Antibody Fv variants against a cyanobacterial adenylyltransferase

The target was a probable nicotinate-nucleotide adenylyltransferase from Cyanobacteriota: MRVALFGTSADPPTSGHLAILCWLSQRFDWVAVWAADNPFKPQQTPLEHRSEMLRLLVEEMPQQNVGFHPELSSYRTLETVEKAKQRWGEGVDLTLVIGSDLISQLPRWYQVKDLLQQVQLLVVPRPGYAIENDNIEGLRQLGGTIAIADLTGLDVSSTAYRKNGDTQVLTPLIQAYIHQQHLYKCQDAPKEKLSIR

The starting Fv, with VH and VL each numbered sequentially, was: VH: QVQLVQSGAEVKKPGASVKVSCKASGYNFIVYRMNWVRQAPRQGLEWMGMIYPFDGSTRYAQKFKDRVTMTRDTSTSTVYMELSSLRSEDTAVYYCARFNKDSMESLGKNYWGQGTLVTVSS VL: DIVMTQTPLSLSVTPGQPASISCRSSESVQHSKSLTFLYWYLHKPGQPPQLLIYLASKRASGVPDRFSGSGSGTDFTLKISRVEAEDVGVYYCMQHLQETITFGGGTKVEIK

All structures and binding effects described here were inferred by computation, and none was observed experimentally.

The first round tried VL H96→L, replacing a CDR-L3 histidine that rested against target Q64. Per the model, the edit probably impaired recognition of the target. The variant could not be placed reliably, so its contacts offered no explanation, though a flat, polar ring may suit the glutamine better than leucine does. The starting design remained the current lead.

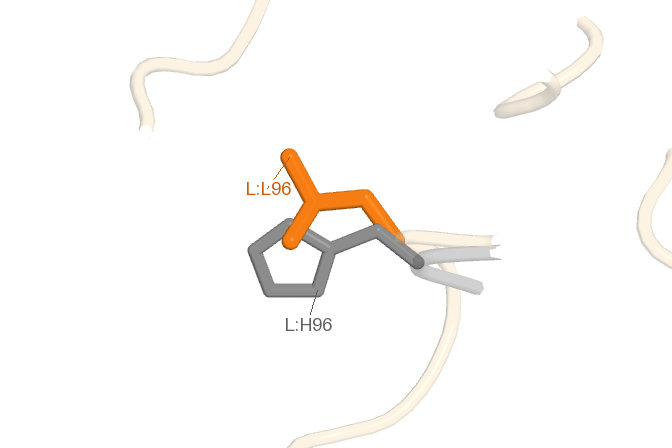
VL H96→L is shown with the old binder overlaid on the new pose, old side chain gray and new orange, with no target residue (blue elsewhere) close enough to draw. The close-ups each come from a single predicted structure, whose polar contacts are dashed; the text follows the consensus of the predictions, so the two can differ.

Round two made VH K101→Y in CDR-H3. The lysine hydrogen-bonded to the backbone of target V58, M61 and Q63 and lay against E59. In this variant, predicted recognition was poorer, and the lysine stayed. No dependable pose emerged, but a tyrosine hydroxyl would be a poor substitute for an ammonium group that can donate to several carbonyls at once.

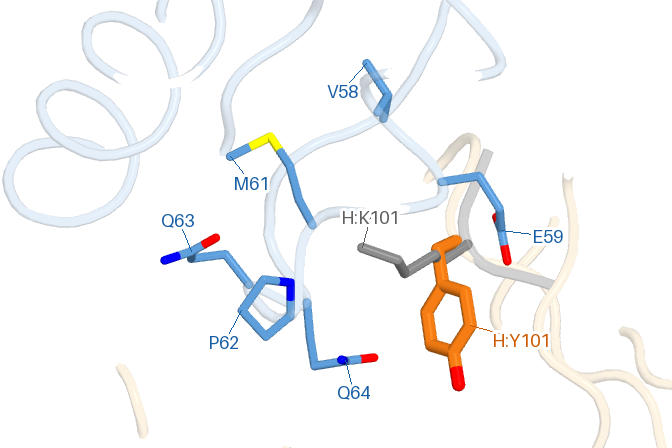
VH K101→Y is shown with target V58, E59, M61, P62, Q63 and Q64.

Round three made VH V31→L in CDR-H1, where valine touched target L56 and L173. The model marked this as probably a better binder, and it became the current lead. Leucine lay along target E52, R55 and L56, its extra reach plausibly covering that helix face more fully. VH R33 also gained a salt bridge, a backbone hydrogen bond and packing with target E59, while VH Y32 lost touch with E59 and VH F54 with target P172.

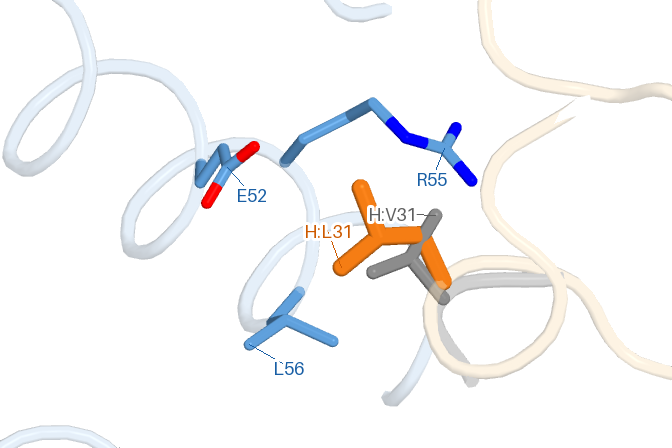
VH V31→L is shown with target E52, R55 and L56, the old binder overlaid on the new pose.

Round four combined VH L31→M, D102→K and S103→R. The leucine covered target E52, R55 and L56, the aspartate made a salt bridge to target R55 and a main-chain hydrogen bond with F68, and the serine grazed target W30 and G67 to H69. Per the model, the combination probably impaired recognition severely, and it was dropped. There was no trustworthy pose. Added positive charge near target R55 was a plausible cause, but the edits could not be separated.

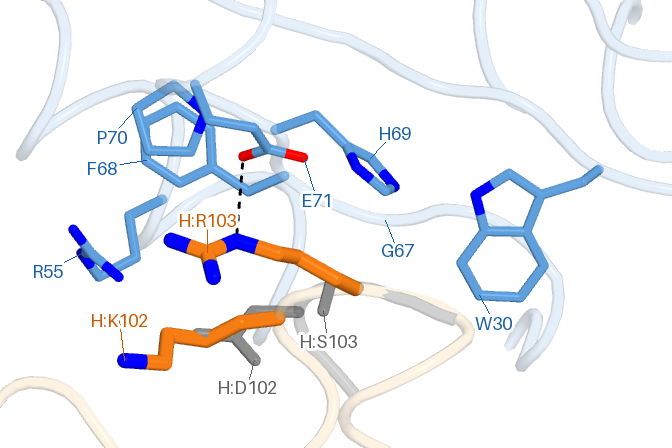
VH D102→K and S103→R are shown with target W30, R55 and G67 through E71.

Round five changed that aspartate alone, VH D102→W, at its contacts with target R55 and F68. In this variant, predicted recognition was poorer, so the aspartate stayed. Tryptophan kept the main-chain bond and leaned on F68, but the salt bridge vanished, as did the contact between VH Y52 and target L173. Aromatic packing apparently did not repay the lost charge pair.

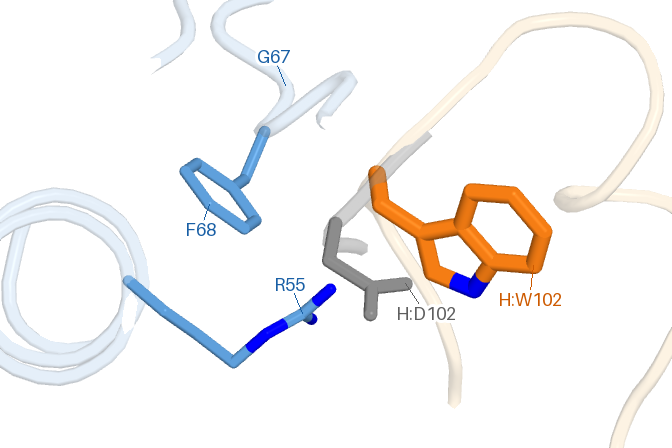
VH D102→W is shown with target R55, G67 and F68.

Round six brought together VH I30→T, VH F54→I and VL L35→F. VH I30 brushed target L56, VH F54 in CDR-H2 sat on target L173, A176 and Y177, and VL L35 in CDR-L1 met target D29 and W30. The model marked the variant as probably a much better binder, and all three edits entered the current lead. The threonine only skimmed target L56 and Q180, whereas the isoleucine added target L56 to its position's contacts and the phenylalanine added target M1. VH L31 also reached target Y177 and VH K101 settled against target V58, though VL H31 and S34 lost some packing. A closer hydrophobic fit in both patches seemed likely, but no single edit could take the credit.

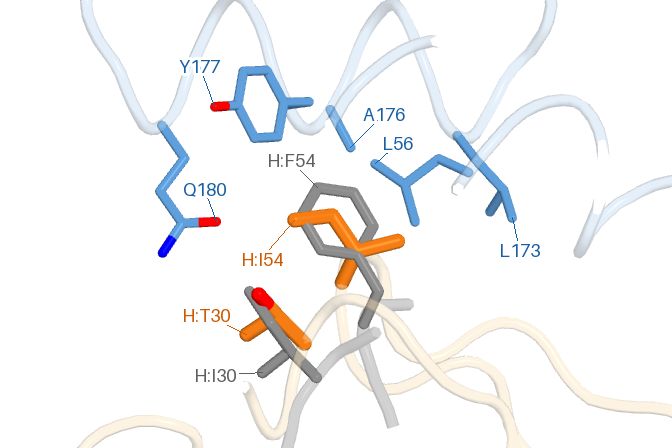
VH F54→I and I30→T are shown with target L56, L173, A176, Y177 and Q180.

Round seven tried VL E99→I, at a CDR-L3 glutamate lying against target P62. Per the model, this probably left recognition intact, and the current lead was unchanged. Isoleucine made only glancing contact with target P62 and Q64, suggesting that neither charge nor close packing mattered much here.

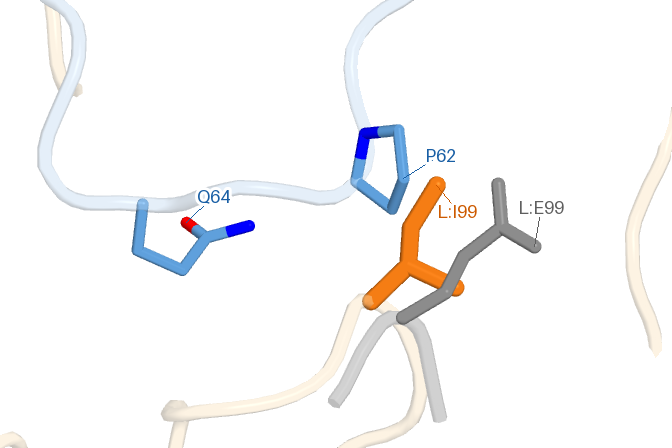
VL E99→I is shown with target P62 and Q64.

Round eight combined VH I54→F, VL F35→L and VL E99→Q. The isoleucine bridged target L56 and the L173 to Y177 helix, the phenylalanine covered target M1, D29 and W30, and the glutamate touched target P62. In this variant, predicted recognition was poorer, and nothing was kept. VH F54 retained those contacts and added target Q180, but VH L31 lost target Y177. VL L35 only grazed the target, while VL Q99 still met P62. Since position 99 had tolerated a change, the cost probably came from one or both of the other edits.

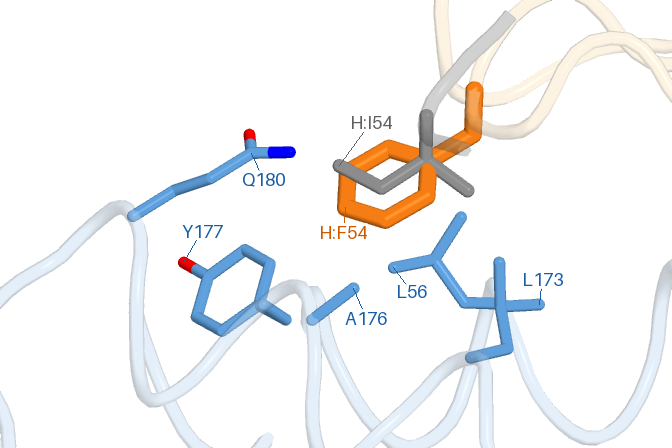
VH I54→F is shown with target L56, L173, A176, Y177 and Q180.

Round nine made VL F37→L, where the ring lay over target Q64 and N65. The model marked it as probably a neutral change, and it was not adopted. Leucine held only Q64, while VL F35 picked up N65 and let go of target M1. That neighbouring ring may have compensated for the smaller side chain.

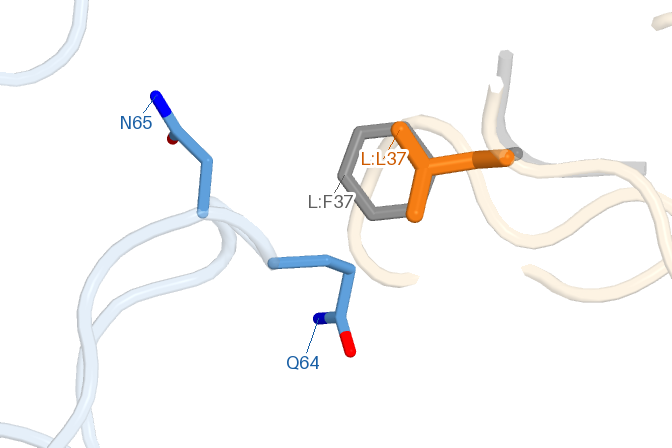
VL F37→L is shown with target Q64 and N65.

Round ten tried VL S34→A, at a serine only loosely touching target M1 and D29. Per the model, recognition was probably unaffected, and the serine stayed. Alanine still brushed D29, so the hydroxyl seemed to contribute little in the current lead.

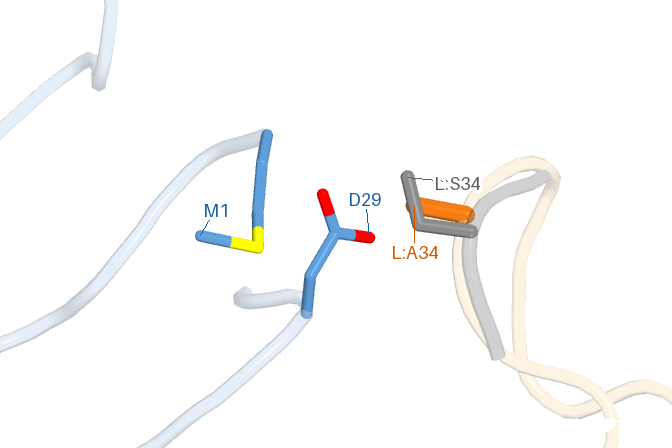
VL S34→A is shown with target M1 and D29.

Round eleven made VH K101→E. The lysine still bonded to the backbone of target V58, M61 and Q63, and now lay against V58, E59 and Q64. In this variant, predicted recognition was far poorer, and the edit was discarded. The complex could not be modelled with confidence. A carboxylate cannot donate to backbone carbonyls and would probably be repelled by target E59, which could explain why it fared worse than tyrosine had.

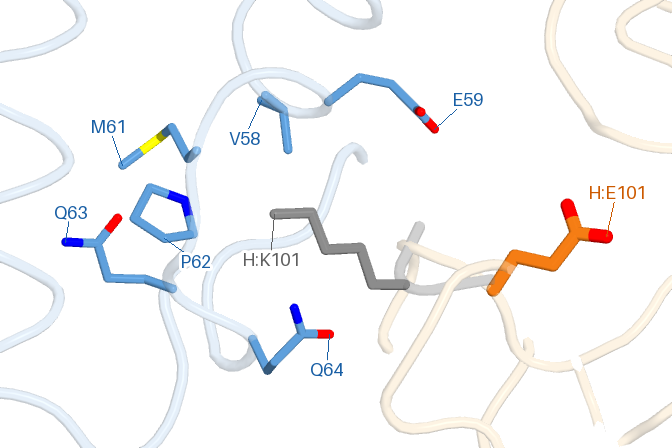
VH K101→E is shown with target V58, E59, M61, P62, Q63 and Q64.

Round twelve tried VH S103→N, where the serine lightly touched target W30, H69 and R87. The model classed this as probably neutral, and the current lead stood. Asparagine settled against H69, while VH K101 lost contact with target Q64. These small changes may have cancelled, or mattered little.

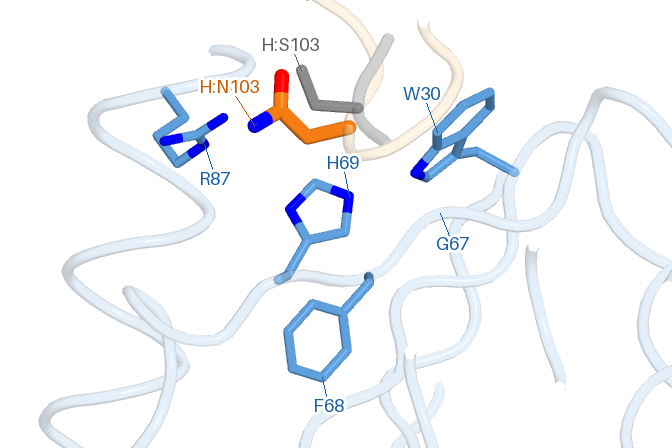
VH S103→N is shown with target W30, G67, F68, H69 and R87.

Round thirteen made VL H31→W in CDR-L1. The histidine hydrogen-bonded to the backbone of target S25 and F28 and to N65, which it also lay against. Per the model, the edit probably impaired recognition, and the histidine stayed. Tryptophan rested on target S25, Q26 and N65 but made none of those bonds. The site seemed to reward well-placed ring nitrogens over a larger surface.

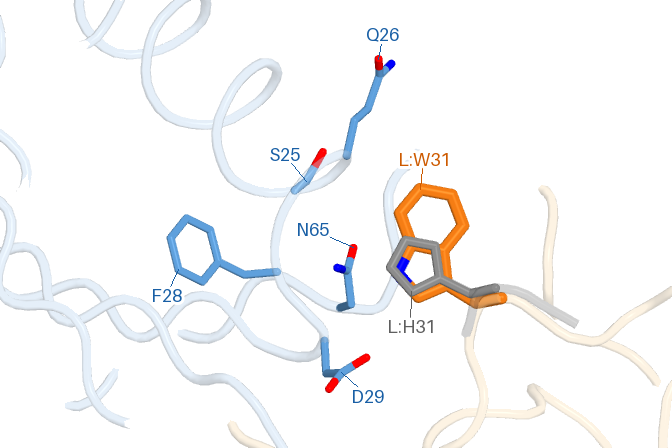
VL H31→W is shown with target S25, Q26, F28, D29 and N65.

Round fourteen combined VH L31→W, VH L107→F and VL F35→R. VH L31 touched target E52, R55, L56 and Y177, VH L107 met target W30, and VL F35 covered target M1, D29 and W30. In this variant, predicted recognition was far poorer, and it was set aside. Without a reliable pose the cause remained open. Crowding by either larger ring was plausible, as was a charge replacing the aromatic contact with W30.

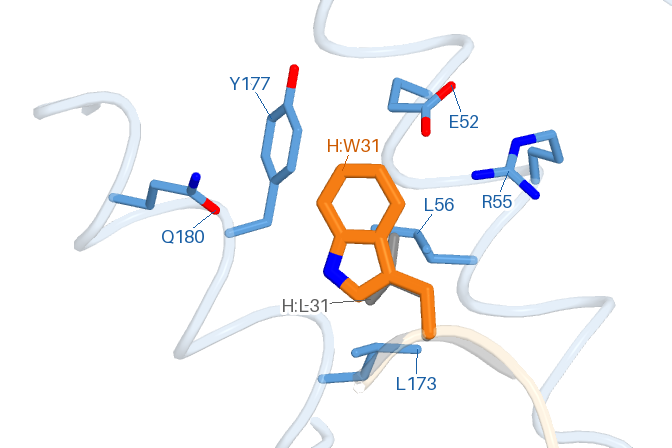
VH L31→W is shown with target E52, R55, L56, L173, Y177 and Q180, the old binder overlaid on the new pose.

Round fifteen tried VH I54→V, at the isoleucine nestled among target L56, L173, A176 and Y177. The model marked it as probably a neutral change, and isoleucine was retained. Valine kept the same partners and added a backbone hydrogen bond to target Q180, while VH L31 lost target Y177. Either β-branched side chain apparently fitted this patch.

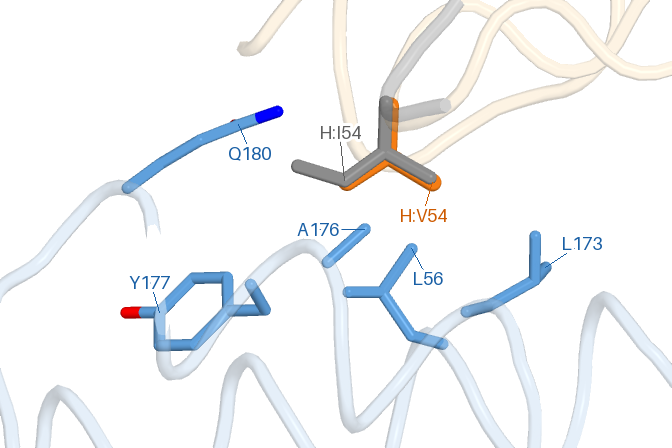
VH I54→V is shown with target L56, L173, A176, Y177 and Q180.

Round sixteen combined VH L31→I, R33→S and S103→I. The leucine spanned target E52, R55, L56 and Y177, the arginine paired with target E59 and bonded to the backbone of E59 and M61, and the serine skimmed target W30, H69 and R87. Per the model, these edits probably impaired recognition severely, and none was kept. No credible pose resulted. Losing the arginine's polar network was a likely contributor, although no variant tested it alone.

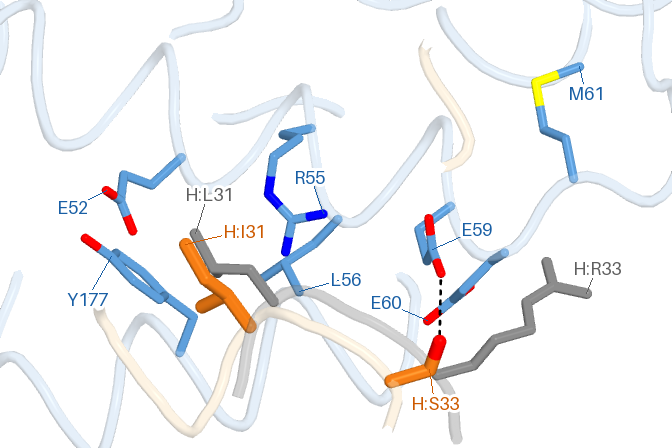
VH L31→I and R33→S are shown with target E52, R55, L56, E59, E60, M61 and Y177.

Round seventeen made VH M104→P in CDR-H3, where methionine touched target M1, W30 and W88. In this variant, predicted recognition was better, and it became the current lead. Proline gave up M1 but stayed against both tryptophans. VH E105 gained a hydrogen bond to target W88, and the VH D102 backbone switched its bond from target F68 to H69, while VH L31 and K101 lost some packing. Proline sits well against aromatic rings and may also have steadied the loop in a favourable shape.

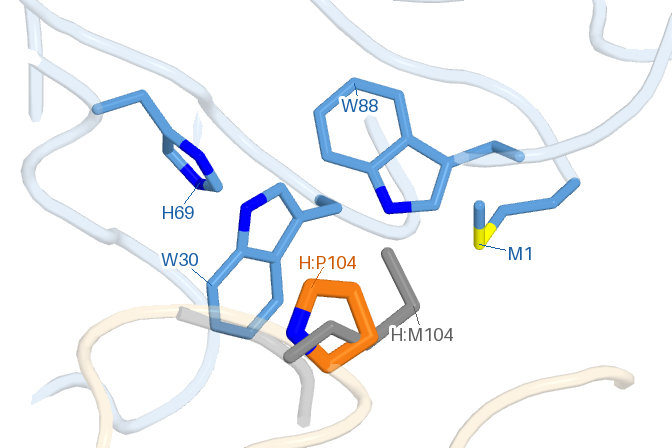
VH M104→P is shown with target M1, W30, H69 and W88.

The best design overall carried VH I30→T, V31→L, F54→I and M104→P with VL L35→F. Its interface was confidently modelled, and it was predicted to bind far better than the start: VH: QVQLVQSGAEVKKPGASVKVSCKASGYNFTLYRMNWVRQAPRQGLEWMGMIYPIDGSTRYAQKFKDRVTMTRDTSTSTVYMELSSLRSEDTAVYYCARFNKDSPESLGKNYWGQGTLVTVSS VL: DIVMTQTPLSLSVTPGQPASISCRSSESVQHSKSFTFLYWYLHKPGQPPQLLIYLASKRASGVPDRFSGSGSGTDFTLKISRVEAEDVGVYYCMQHLQETITFGGGTKVEIK

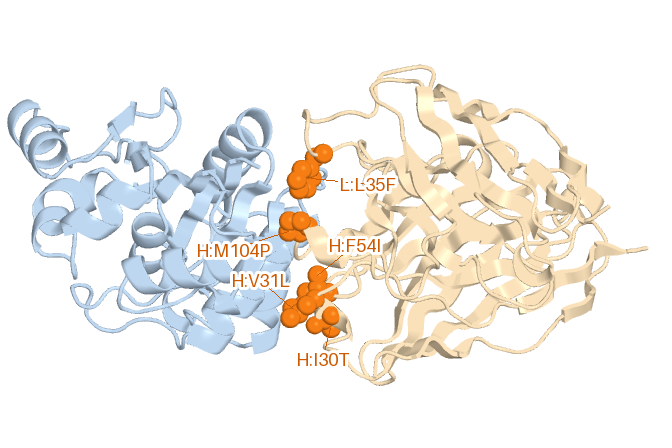
The final complex is shown with the target pale blue, the binder pale orange and side chains that differ from the start as orange spheres.

Taken together, the predictions favoured moderately sized aliphatic side chains on the target helices bearing L56 and L173: leucine at VH 31, and isoleucine or valine at VH 54. Around target W30 and W88 they favoured proline at VH 104 and possibly phenylalanine at VL 35, which was only ever changed alongside other edits.

The polar preferences were for lysine at VH 101 to engage the target backbone from V58 to Q63, aspartate at VH 102 opposite target R55, histidine at VL 31 to bond with target S25, F28 and N65, and histidine at VL 96 beside target Q64. The modelled interface also paired VH R33 with target E59 and VH E105 with target R87, though neither was tested alone. VL 34, VL 37, VL 99 and VH 103 tolerated the single edits tried, without gain. The predictions argued against trading the polar anchors for large aromatics, and especially against reversing the charge at VH 101.